How a nanobody might grip a bacterial archease, one substitution at a time

The target is protein archease from Bacteria, and its sequence, which may be one domain of the protein, is: MDYELLDHTADACIRVYGKSIDELFENAACAMMELITDREKINPSQEIEIEVHGENIEELLVHWLQEILFLHEVKKMVFKDFRLNLISETHAKGKAIGEKIDIDKHELSFDIKAVTYHNLKIEPINDKLKVDIVFDV

The binder is a nanobody, a single antibody domain that makes contact mainly through three loops, CDR1, CDR2 and CDR3. The starting design reads: QVQLVESGGGLVQAGGSLRLSCAASGSISSINLMGWYRQAPGKQRELVAAIWSGGSANYADSVKGRFTISRDNAKNTVYLQMNSLKPGDTAVYYCNLMVFYRYGQIQYWGQGTQVTVSS

The two are predicted to dock like this:
């Protein structure tokens, strides 16, 4: 299980795992998109390049996810897959792979307003990394 | 290969302080996580604290407010300042280094240093 939905109060919360920082960020993006729509119904026909910066590894994760949300809102796209290439703890490049939203095909279940910093820590657990992410919905 | 050399363990009375050090030798990437784990007899090894090369730190709940992790990147050295020590902190403390690459990580472990807190 690369991520799981945590049942909590009014906000959406997920727990994400990864064997590397790159995988953790990719899994976080997939999990966020799964909250929005059924990823199995997304055709991965178009790529969008992403480049983000942050002051630390946690802020970098937030900026990665926020850029994906921004692209979803502005480009009217949904994404099936993500690729992240970590440059440093403060800089990453990547891709979001998906298609334009088709109302007859994609059912948008969730409106995510923002990715929050609430208790956001990327921490080791055995041979993996773990992060709990709270979304403002 | 990376080698981790720990120092600073010992015997201390409850309420006292110790400072652990761990120096990493060898070539390591700039993206890494250094930390301390501990293992008491009959218990599983547990995370105590970890710190990213950029300075972000994590702590086990049982040590928050008492222990402080820090690092000197120029020396590839991590430190654990342990204050207000309790008998329950008695354990072998292991230095750990995680070095990340695209599809995984490699972990290195020190040999461990004994910390004993007497009542």

Everything told here, structures and outcomes alike, is computed, and nothing has been measured. Residues are numbered sequentially along each chain.

In the predicted starting pose, all three loops touch the target. In CDR1, I31 rests against the target's L86 and S88, and L33 against its P124. In CDR2, W52 lies among the target's I21, I57, I122 and L129, while S53 and G54 hydrogen-bond to its E89. N58 reaches the backbone of the target's I122. In CDR3, F100 covers the target's I21 and L129, and R102 forms salt bridges with its D22 and E26 while sitting close to its R83, another positive charge. Q105 and Q107 hydrogen-bond to the target's backbone at D127 and N126. L47, from the framework, adds a contact with P124.

Each round changes one or two binder residues and compares the result with the best design so far, called the reference. The starting design is the first reference.

The first round combines N58T in CDR2 with R102K in CDR3. Characterise the effect of this pair on binding to the target.

Result: Binding is predicted to improve, so the pair is carried forward and the reference now has T58 and K102. T58 trades the bond to the backbone of the target's I122 for one to E123. K102 keeps the salt bridge with the target's D22, gives up the one with E26, gains a hydrogen bond to N85 and no longer crowds R83. Easing that like-charge contact may help, but the two substitutions came together, so neither can claim the gain.

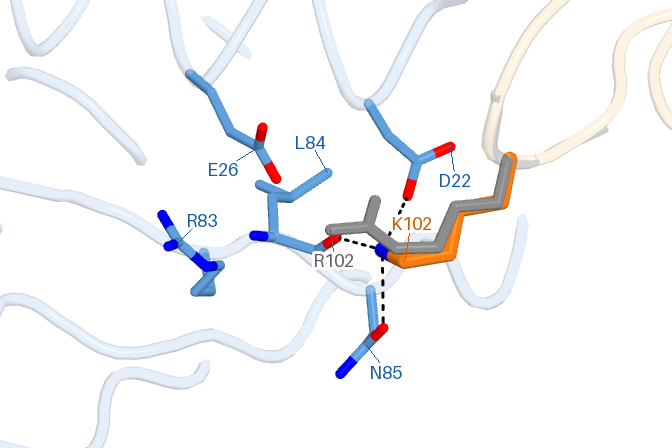
Close-up of R102K with the target's D22, E26, R83, L84 and N85; the old side chain is gray, the new one orange and the target's residues blue. Dashes in these pictures mark polar contacts in a single prediction; only those that persist from model to model count as bonds in the text.

Next come N32Y in CDR1 and G104R in CDR3. Does this pair disrupt the binder's association with the target?

Result: Yes, the model expects association to be badly disrupted, and the reference stays. N32 lies only lightly against the target's E89, and G104 near its K19 and S20. With both replaced, the prediction no longer settles on a reliable pose, so there are no new contacts to read. Both newcomers are much larger than what they replace, and a lack of room is a plausible cause.

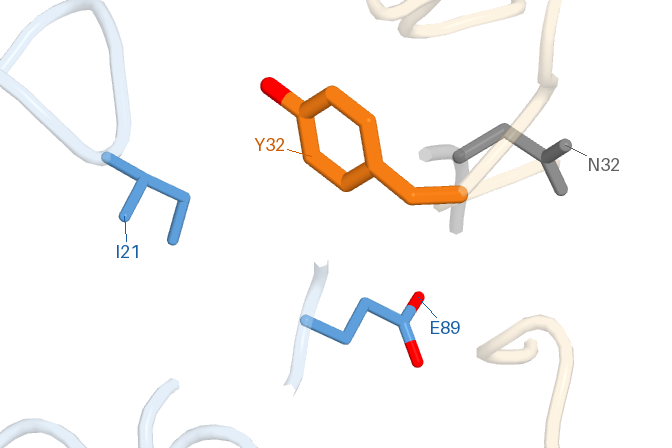
Close-up of N32Y with the target's I21 and E89.

Now S56D, alone, in CDR2. Is the binding of the binder to the target lower or higher after this substitution?

Result: Lower, by prediction, and the reference is kept. S56 hydrogen-bonds to the target's E58. D56 gains a salt bridge with the target's K121, but its negative charge now sits close to that of E58, which probably costs more than the new bridge returns. Nearby, A50 loses its contact with the target's P124, W52 its bond to the backbone of I122, and T58 its bond to E123.

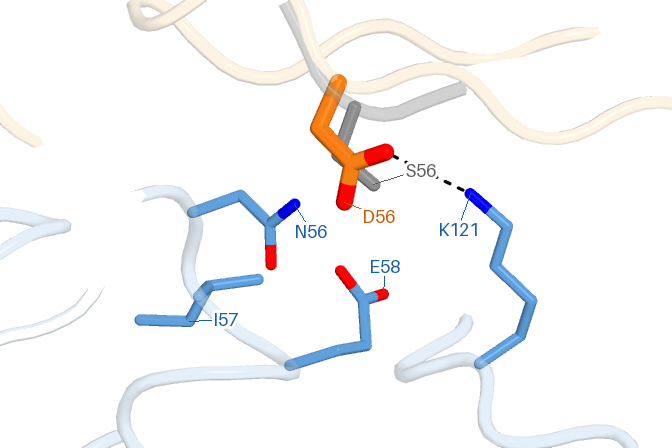
Close-up of S56D with the target's N56, I57, E58 and K121.

The following round pairs S53D with T58Q, both in CDR2. Is this variant worth pursuing for binding?

Result: No, it is predicted to bind far worse, and the reference stands. In the reference, S53 bonds to the target's E89 through both its backbone and its side chain, and T58 bonds to E123. The variant has no trustworthy pose to compare. An aspartate at 53 would bring a negative charge up to the negative E89, a likely source of trouble, though the share due to T58Q can't be separated.

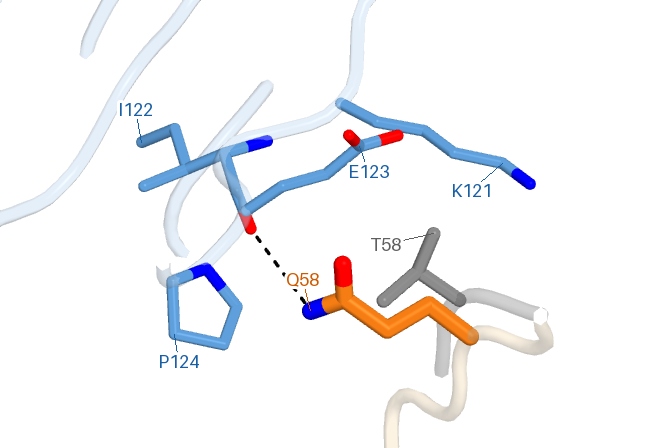
Close-up of T58Q with the target's K121, I122, E123 and P124.

CDR2 changes again, with W52P and S56R together. Explain what the pair does to the binding of the binder.

Result: It is expected to impair binding severely, so the reference is unchanged. W52 spans the target's I21, I57, E89, I122 and L129 and also hydrogen-bonds to the backbone of I122. Proline is much smaller and has no aromatic ring, so it probably can't fill that space. R56 might have been expected to suit the acidic E58, but no dependable pose emerges, and its own effect stays hidden.

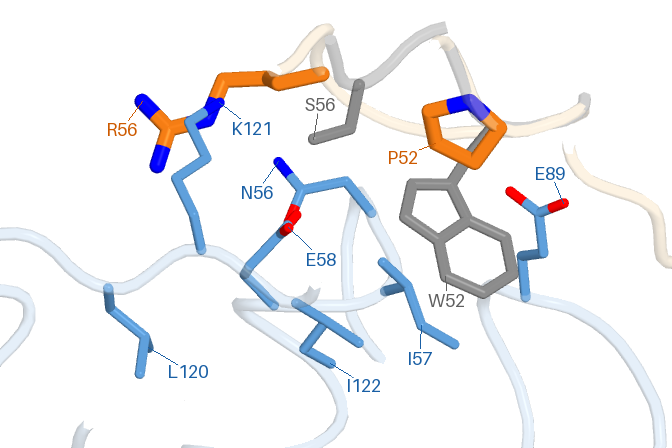
Close-up of W52P and S56R, laid onto the earlier design's pose, with the target's N56, I57, E58, E89, L120, K121 and I122.

Another CDR2 pair follows: A50Y and T58V. Is it correct to say that this variant outperforms the reference in binding the target?

Result: Incorrect; the prediction puts it far behind, and the reference remains. Y50 actually gains contacts, touching the target's E123 as well as P124 and bonding to the backbone of I122. V58, however, loses the hydrogen bond to E123, since its side chain is purely nonpolar, and rests on K121 instead. L47 also loses P124, and A57 its backbone bond to K121. The lost polar contact may matter, but the pair can't be split.

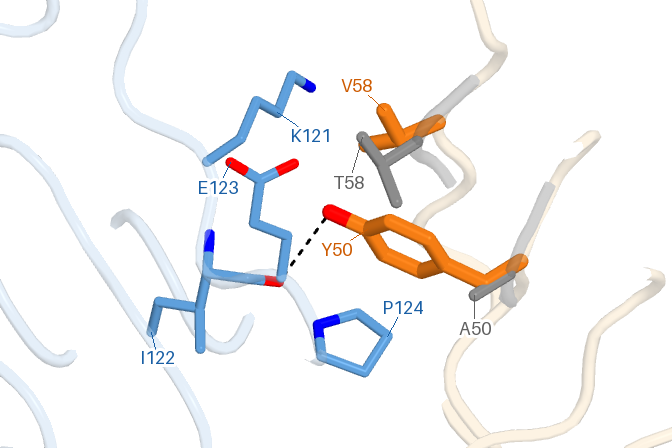
Close-up of A50Y and T58V with the target's K121, I122, E123 and P124.

Attention moves to CDR3, with F100L and Y103T. Characterise the effect of this pair on binding to the target.

Result: Binding is predicted to be about unaltered, and the reference is kept. L100 still covers the target's I21 but lets go of L129. Position 103 makes only slight contact near S20 before and after. Leucine is smaller than phenylalanine but just as greasy, which may be why the site tolerates it, although two effects could also be cancelling out.

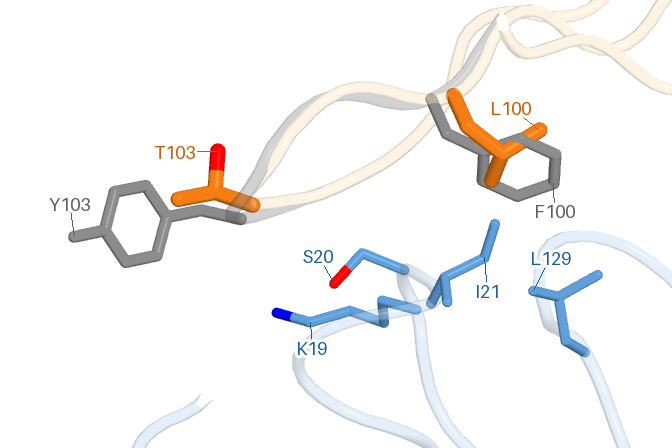
Close-up of F100L and Y103T with the target's K19, S20, I21 and L129.

This round takes I31Y in CDR1 with S53G in CDR2. Does the pair disrupt the binder's association with the target?

Result: No, association is predicted to be essentially unaffected, and the reference doesn't change. Y31 stays against the target's L86 and S88, adds I87 and a hydrogen bond to that residue's backbone, and loses touch with E89. G53 has no side chain to bond with E89, but its backbone bond to that residue survives. One change may offset the other.

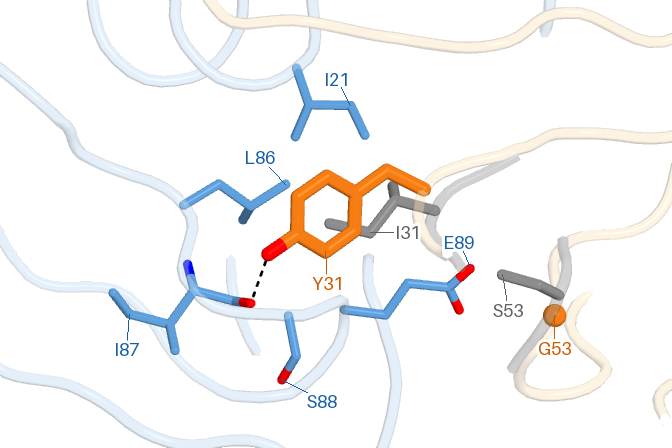
Close-up of I31Y and S53G with the target's I21, L86, I87, S88 and E89.

F100Y is tried by itself in CDR3. Is the binding of the binder to the target lower or higher after it?

Result: Much lower, according to the prediction, so the reference stays. Y100 keeps the target's L129 but loses I21. Elsewhere, A50 loses P124, Q105 its packing against D127, and Q107 its bond to the backbone of N126. Tyrosine adds a polar hydroxyl to phenylalanine's ring, and that group is probably unwelcome beside the greasy I21 and L129.

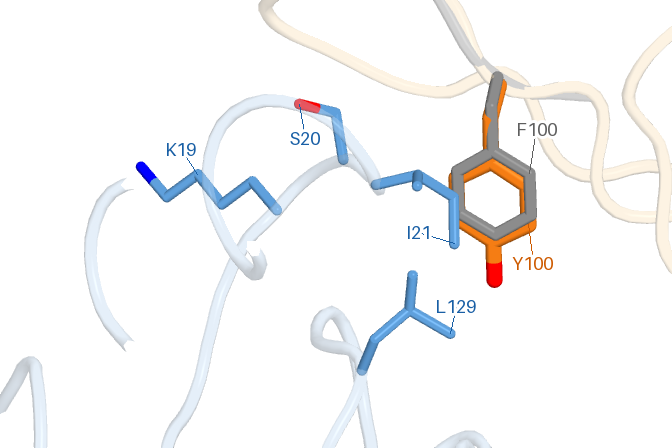
Close-up of F100Y with the target's K19, S20, I21 and L129.

S53N, in CDR2, also stands alone. Is this variant worth pursuing for binding?

Result: Not for binding; the prediction is about level with the reference, which is retained. N53 loses the side-chain hydrogen bond to the target's E89 and keeps the backbone one. The side-chain bond therefore seems to add little, an inference that agrees with the round containing S53G.

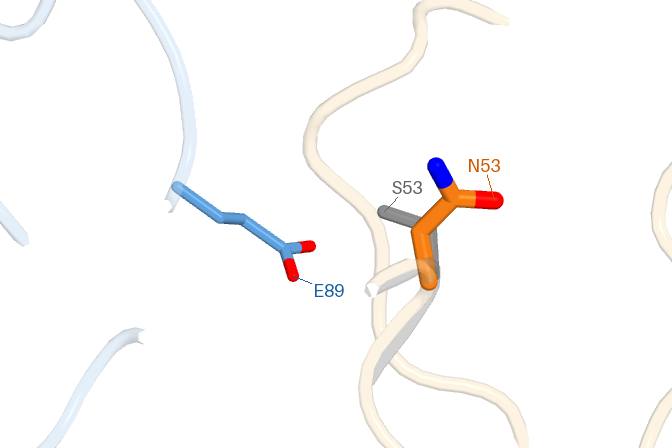
Close-up of S53N with the target's E89.

L33F in CDR1 is joined by T58E in CDR2. Explain what the two do to the binding of the binder.

Result: They are predicted to impair it greatly, and the reference holds. L33 rests on the target's P124, and T58 bonds to E123. No reliable pose is found for the variant. Glutamate at 58 would place a negative charge near the negative E123, a likely penalty, while the part played by the larger F33 is unknown.

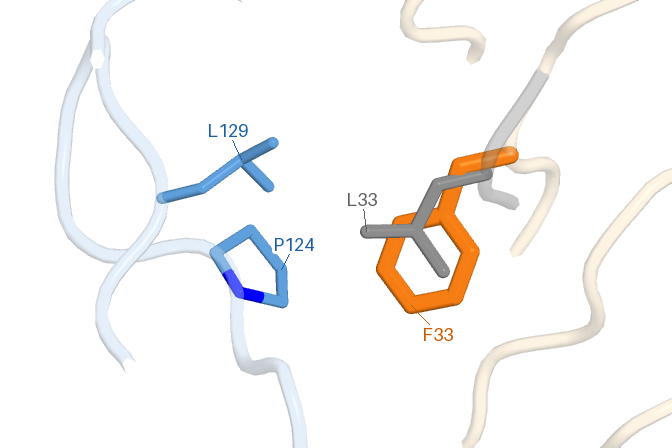
Close-up of L33F with the target's P124 and L129.

Two CDR3 residues change next, through M98Q and K102R. Is it correct to say that this variant outperforms the reference?

Result: Incorrect; it is predicted to underperform, and the reference is unchanged. R102 regains a salt bridge with the target's E26 and keeps the one with D22, but it loses the bond to N85 and again sits close to the positive R83. That crowding of like charges may explain part of the loss. Q98 touches the target as lightly as M98 does, and Q105 loses its packing on D127.

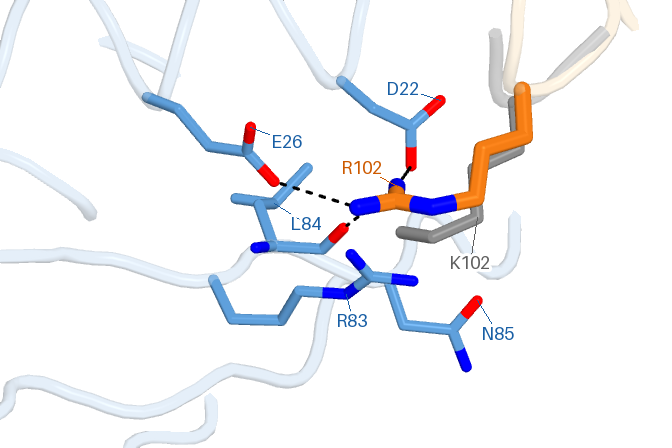
Close-up of K102R with the target's D22, E26, R83, L84 and N85.

W52I in CDR2 and F100M in CDR3 go in together. Characterise the effect of this pair on binding to the target.

Result: Binding is predicted to suffer heavily, so the reference stands. W52 and F100 both lie against the target's I21 and L129. Isoleucine and methionine are greasy too, but neither is aromatic, and the pair probably covers less of this surface. With no dependable pose, the damage can't be assigned to either one.

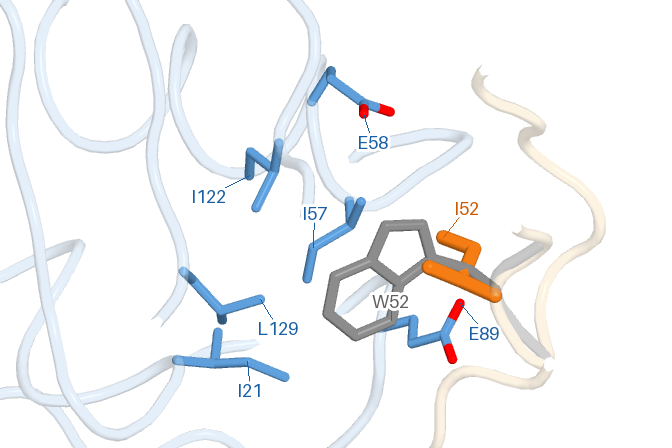
Close-up of W52I, laid onto the earlier design's pose, with the target's I21, I57, E58, E89, I122 and L129.

The same two positions return as W52F and F100Y. Does this pair disrupt the binder's association with the target?

Result: Yes, some disruption is predicted, and the reference is kept. F52 still reaches the target's I21, I57, E89 and I122, but it loses L129 and, having no polar group on its ring, the bond to the backbone of I122. Y100 again loses I21. The drop is smaller than the one predicted for F100Y alone, and the contacts don't show why.

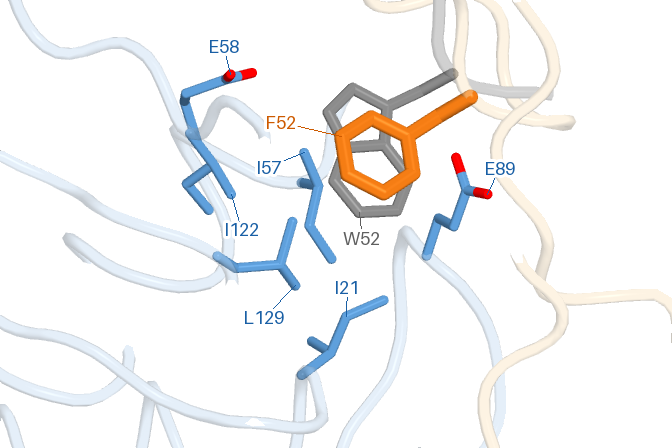
Close-up of W52F with the target's I21, I57, E58, E89, I122 and L129.

Neighbouring CDR2 residues change in S53T and G54N. Is the binding of the binder to the target lower or higher after the pair?

Result: Far lower, by prediction, and the reference remains. T53 keeps its side-chain bond to the target's E89 but loses the backbone one, the reverse of S53N. N54 keeps its backbone bond to E89 and now presses against it as well. Losing the backbone bond at 53 may hurt, yet the contacts hardly account for so large a fall.

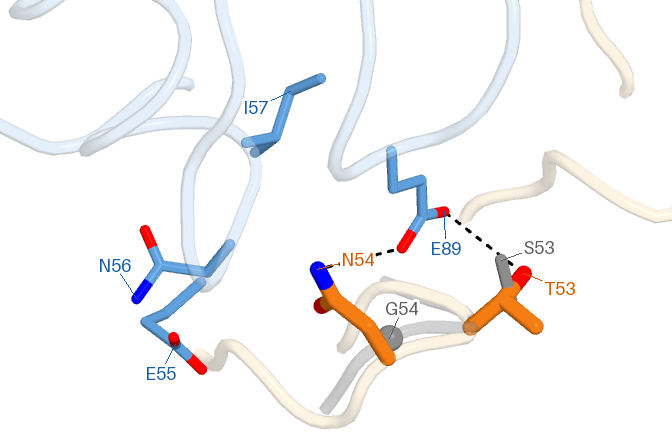
Close-up of S53T and G54N with the target's E55, N56, I57 and E89.

K102R comes back in CDR3, this time with Q105Y. Is this variant worth pursuing for binding?

Result: No, it is predicted to bind far worse, and the reference stays. Q105 hydrogen-bonds through its side chain to the backbone of the target's D127. The variant yields no reliable pose. Tyrosine is much bulkier than glutamine and may not fit there, though K102R could be contributing too.

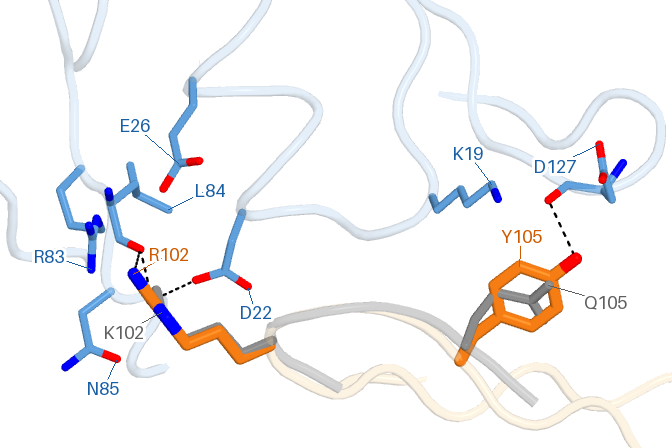
Close-up of K102R and Q105Y with the target's K19, D22, E26, R83, L84, N85 and D127.

N32R revisits CDR1 on its own. Explain what it does to the binding of the binder.

Result: It is expected to impair binding strongly, so the reference is unchanged. An arginine near the target's acidic E89 looks attractive on charge alone, yet the pose is no longer reliable. Size is the likelier problem, since the round with the bulky Y32 also fares badly.

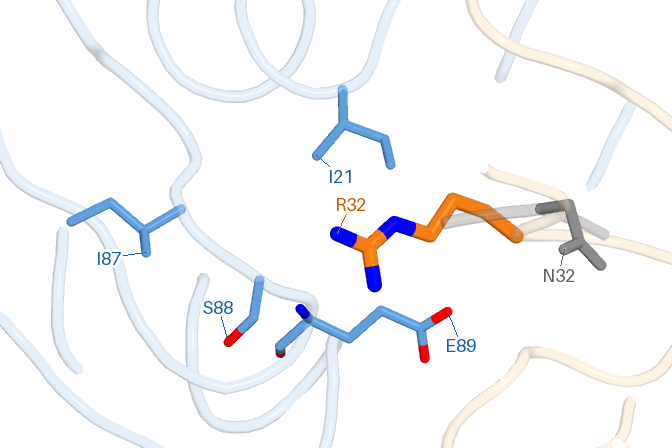
Close-up of N32R, laid onto the earlier design's pose, with the target's I21, I87, S88 and E89.

Q105N shortens a CDR3 side chain by one carbon. Is it correct to say that this variant outperforms the reference in binding the target?

Result: Correct; it is predicted to outperform it, and N105 is carried forward. Its side chain bonds to the backbone of the target's K19 as well as D127, where Q105 reached only D127. Around it, M98 now rests on K128, and Y103 touches E23 and bonds to E26, while K102 loses its bond to N85. The shorter amide probably suits this spot better, and here the substitution stands alone, so the gain belongs to it.

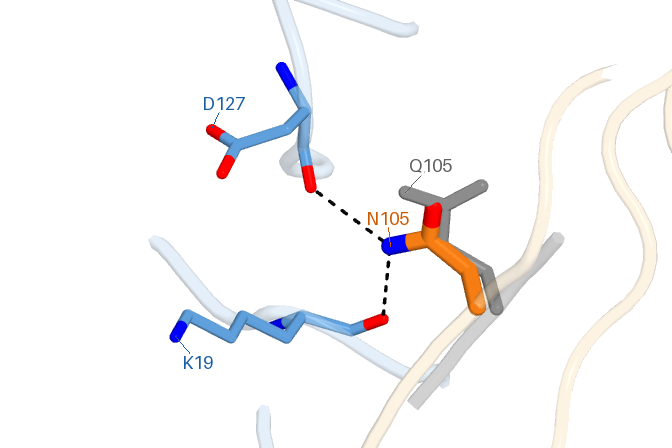
Close-up of Q105N with the target's K19 and D127.

That makes this last variant the best design overall. It differs from the start by N58T, R102K and Q105N, and is predicted to be far better than it: QVQLVESGGGLVQAGGSLRLSCAASGSISSINLMGWYRQAPGKQRELVAAIWSGGSATYADSVKGRFTISRDNAKNTVYLQMNSLKPGDTAVYYCNLMVFYKYGNIQYWGQGTQVTVSS

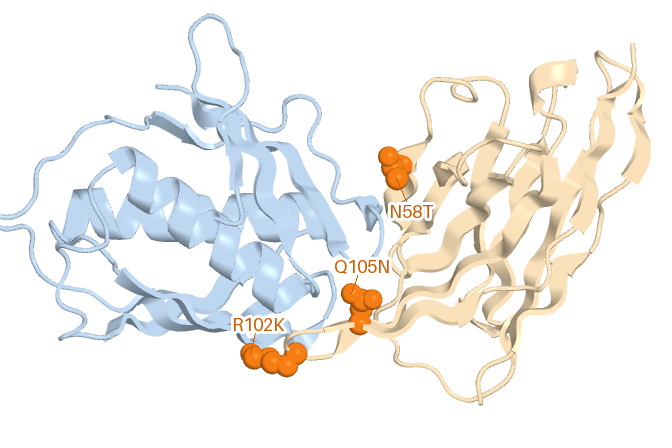
The whole final complex, with the target pale blue, the binder pale orange and the side chains that differ from the start shown as orange spheres.

What, then, does this target want from a binder? The predictions favor a greasy centre with polar contacts around it. At 52 they favor tryptophan, which covers the target's I21, I57, I122 and L129 and bonds to the backbone of I122; every replacement tried there does worse, though always alongside another change. At 100 they favor a nonpolar side chain. Phenylalanine serves well, leucine appears tolerable, and tyrosine is a poor choice.

Around that centre, position 53 needs its backbone bond to the target's E89 more than any particular side chain, since asparagine costs little and glycine seems to as well. Position 58 favors a small side chain that can hydrogen-bond to E123, as threonine does; the variants with valine, glutamine or glutamate all fall, each in company. At 102, lysine looks better than arginine, reaching the target's D22 without crowding R83, though arginine was never tested alone. At 105, a short amide that bonds to the target's backbone is the clearest single gain.

The things to avoid follow from the same predictions. Extra negative charge in CDR2 is risky, because the target offers E58, E89 and E123 there; S56D shows this alone, and S53D and T58E agree with it in pairs. Bulk at position 32 is best avoided, even when its charge looks favourable. These are lessons about a model's view of the interface, and only an experiment can say whether the nanobody binds.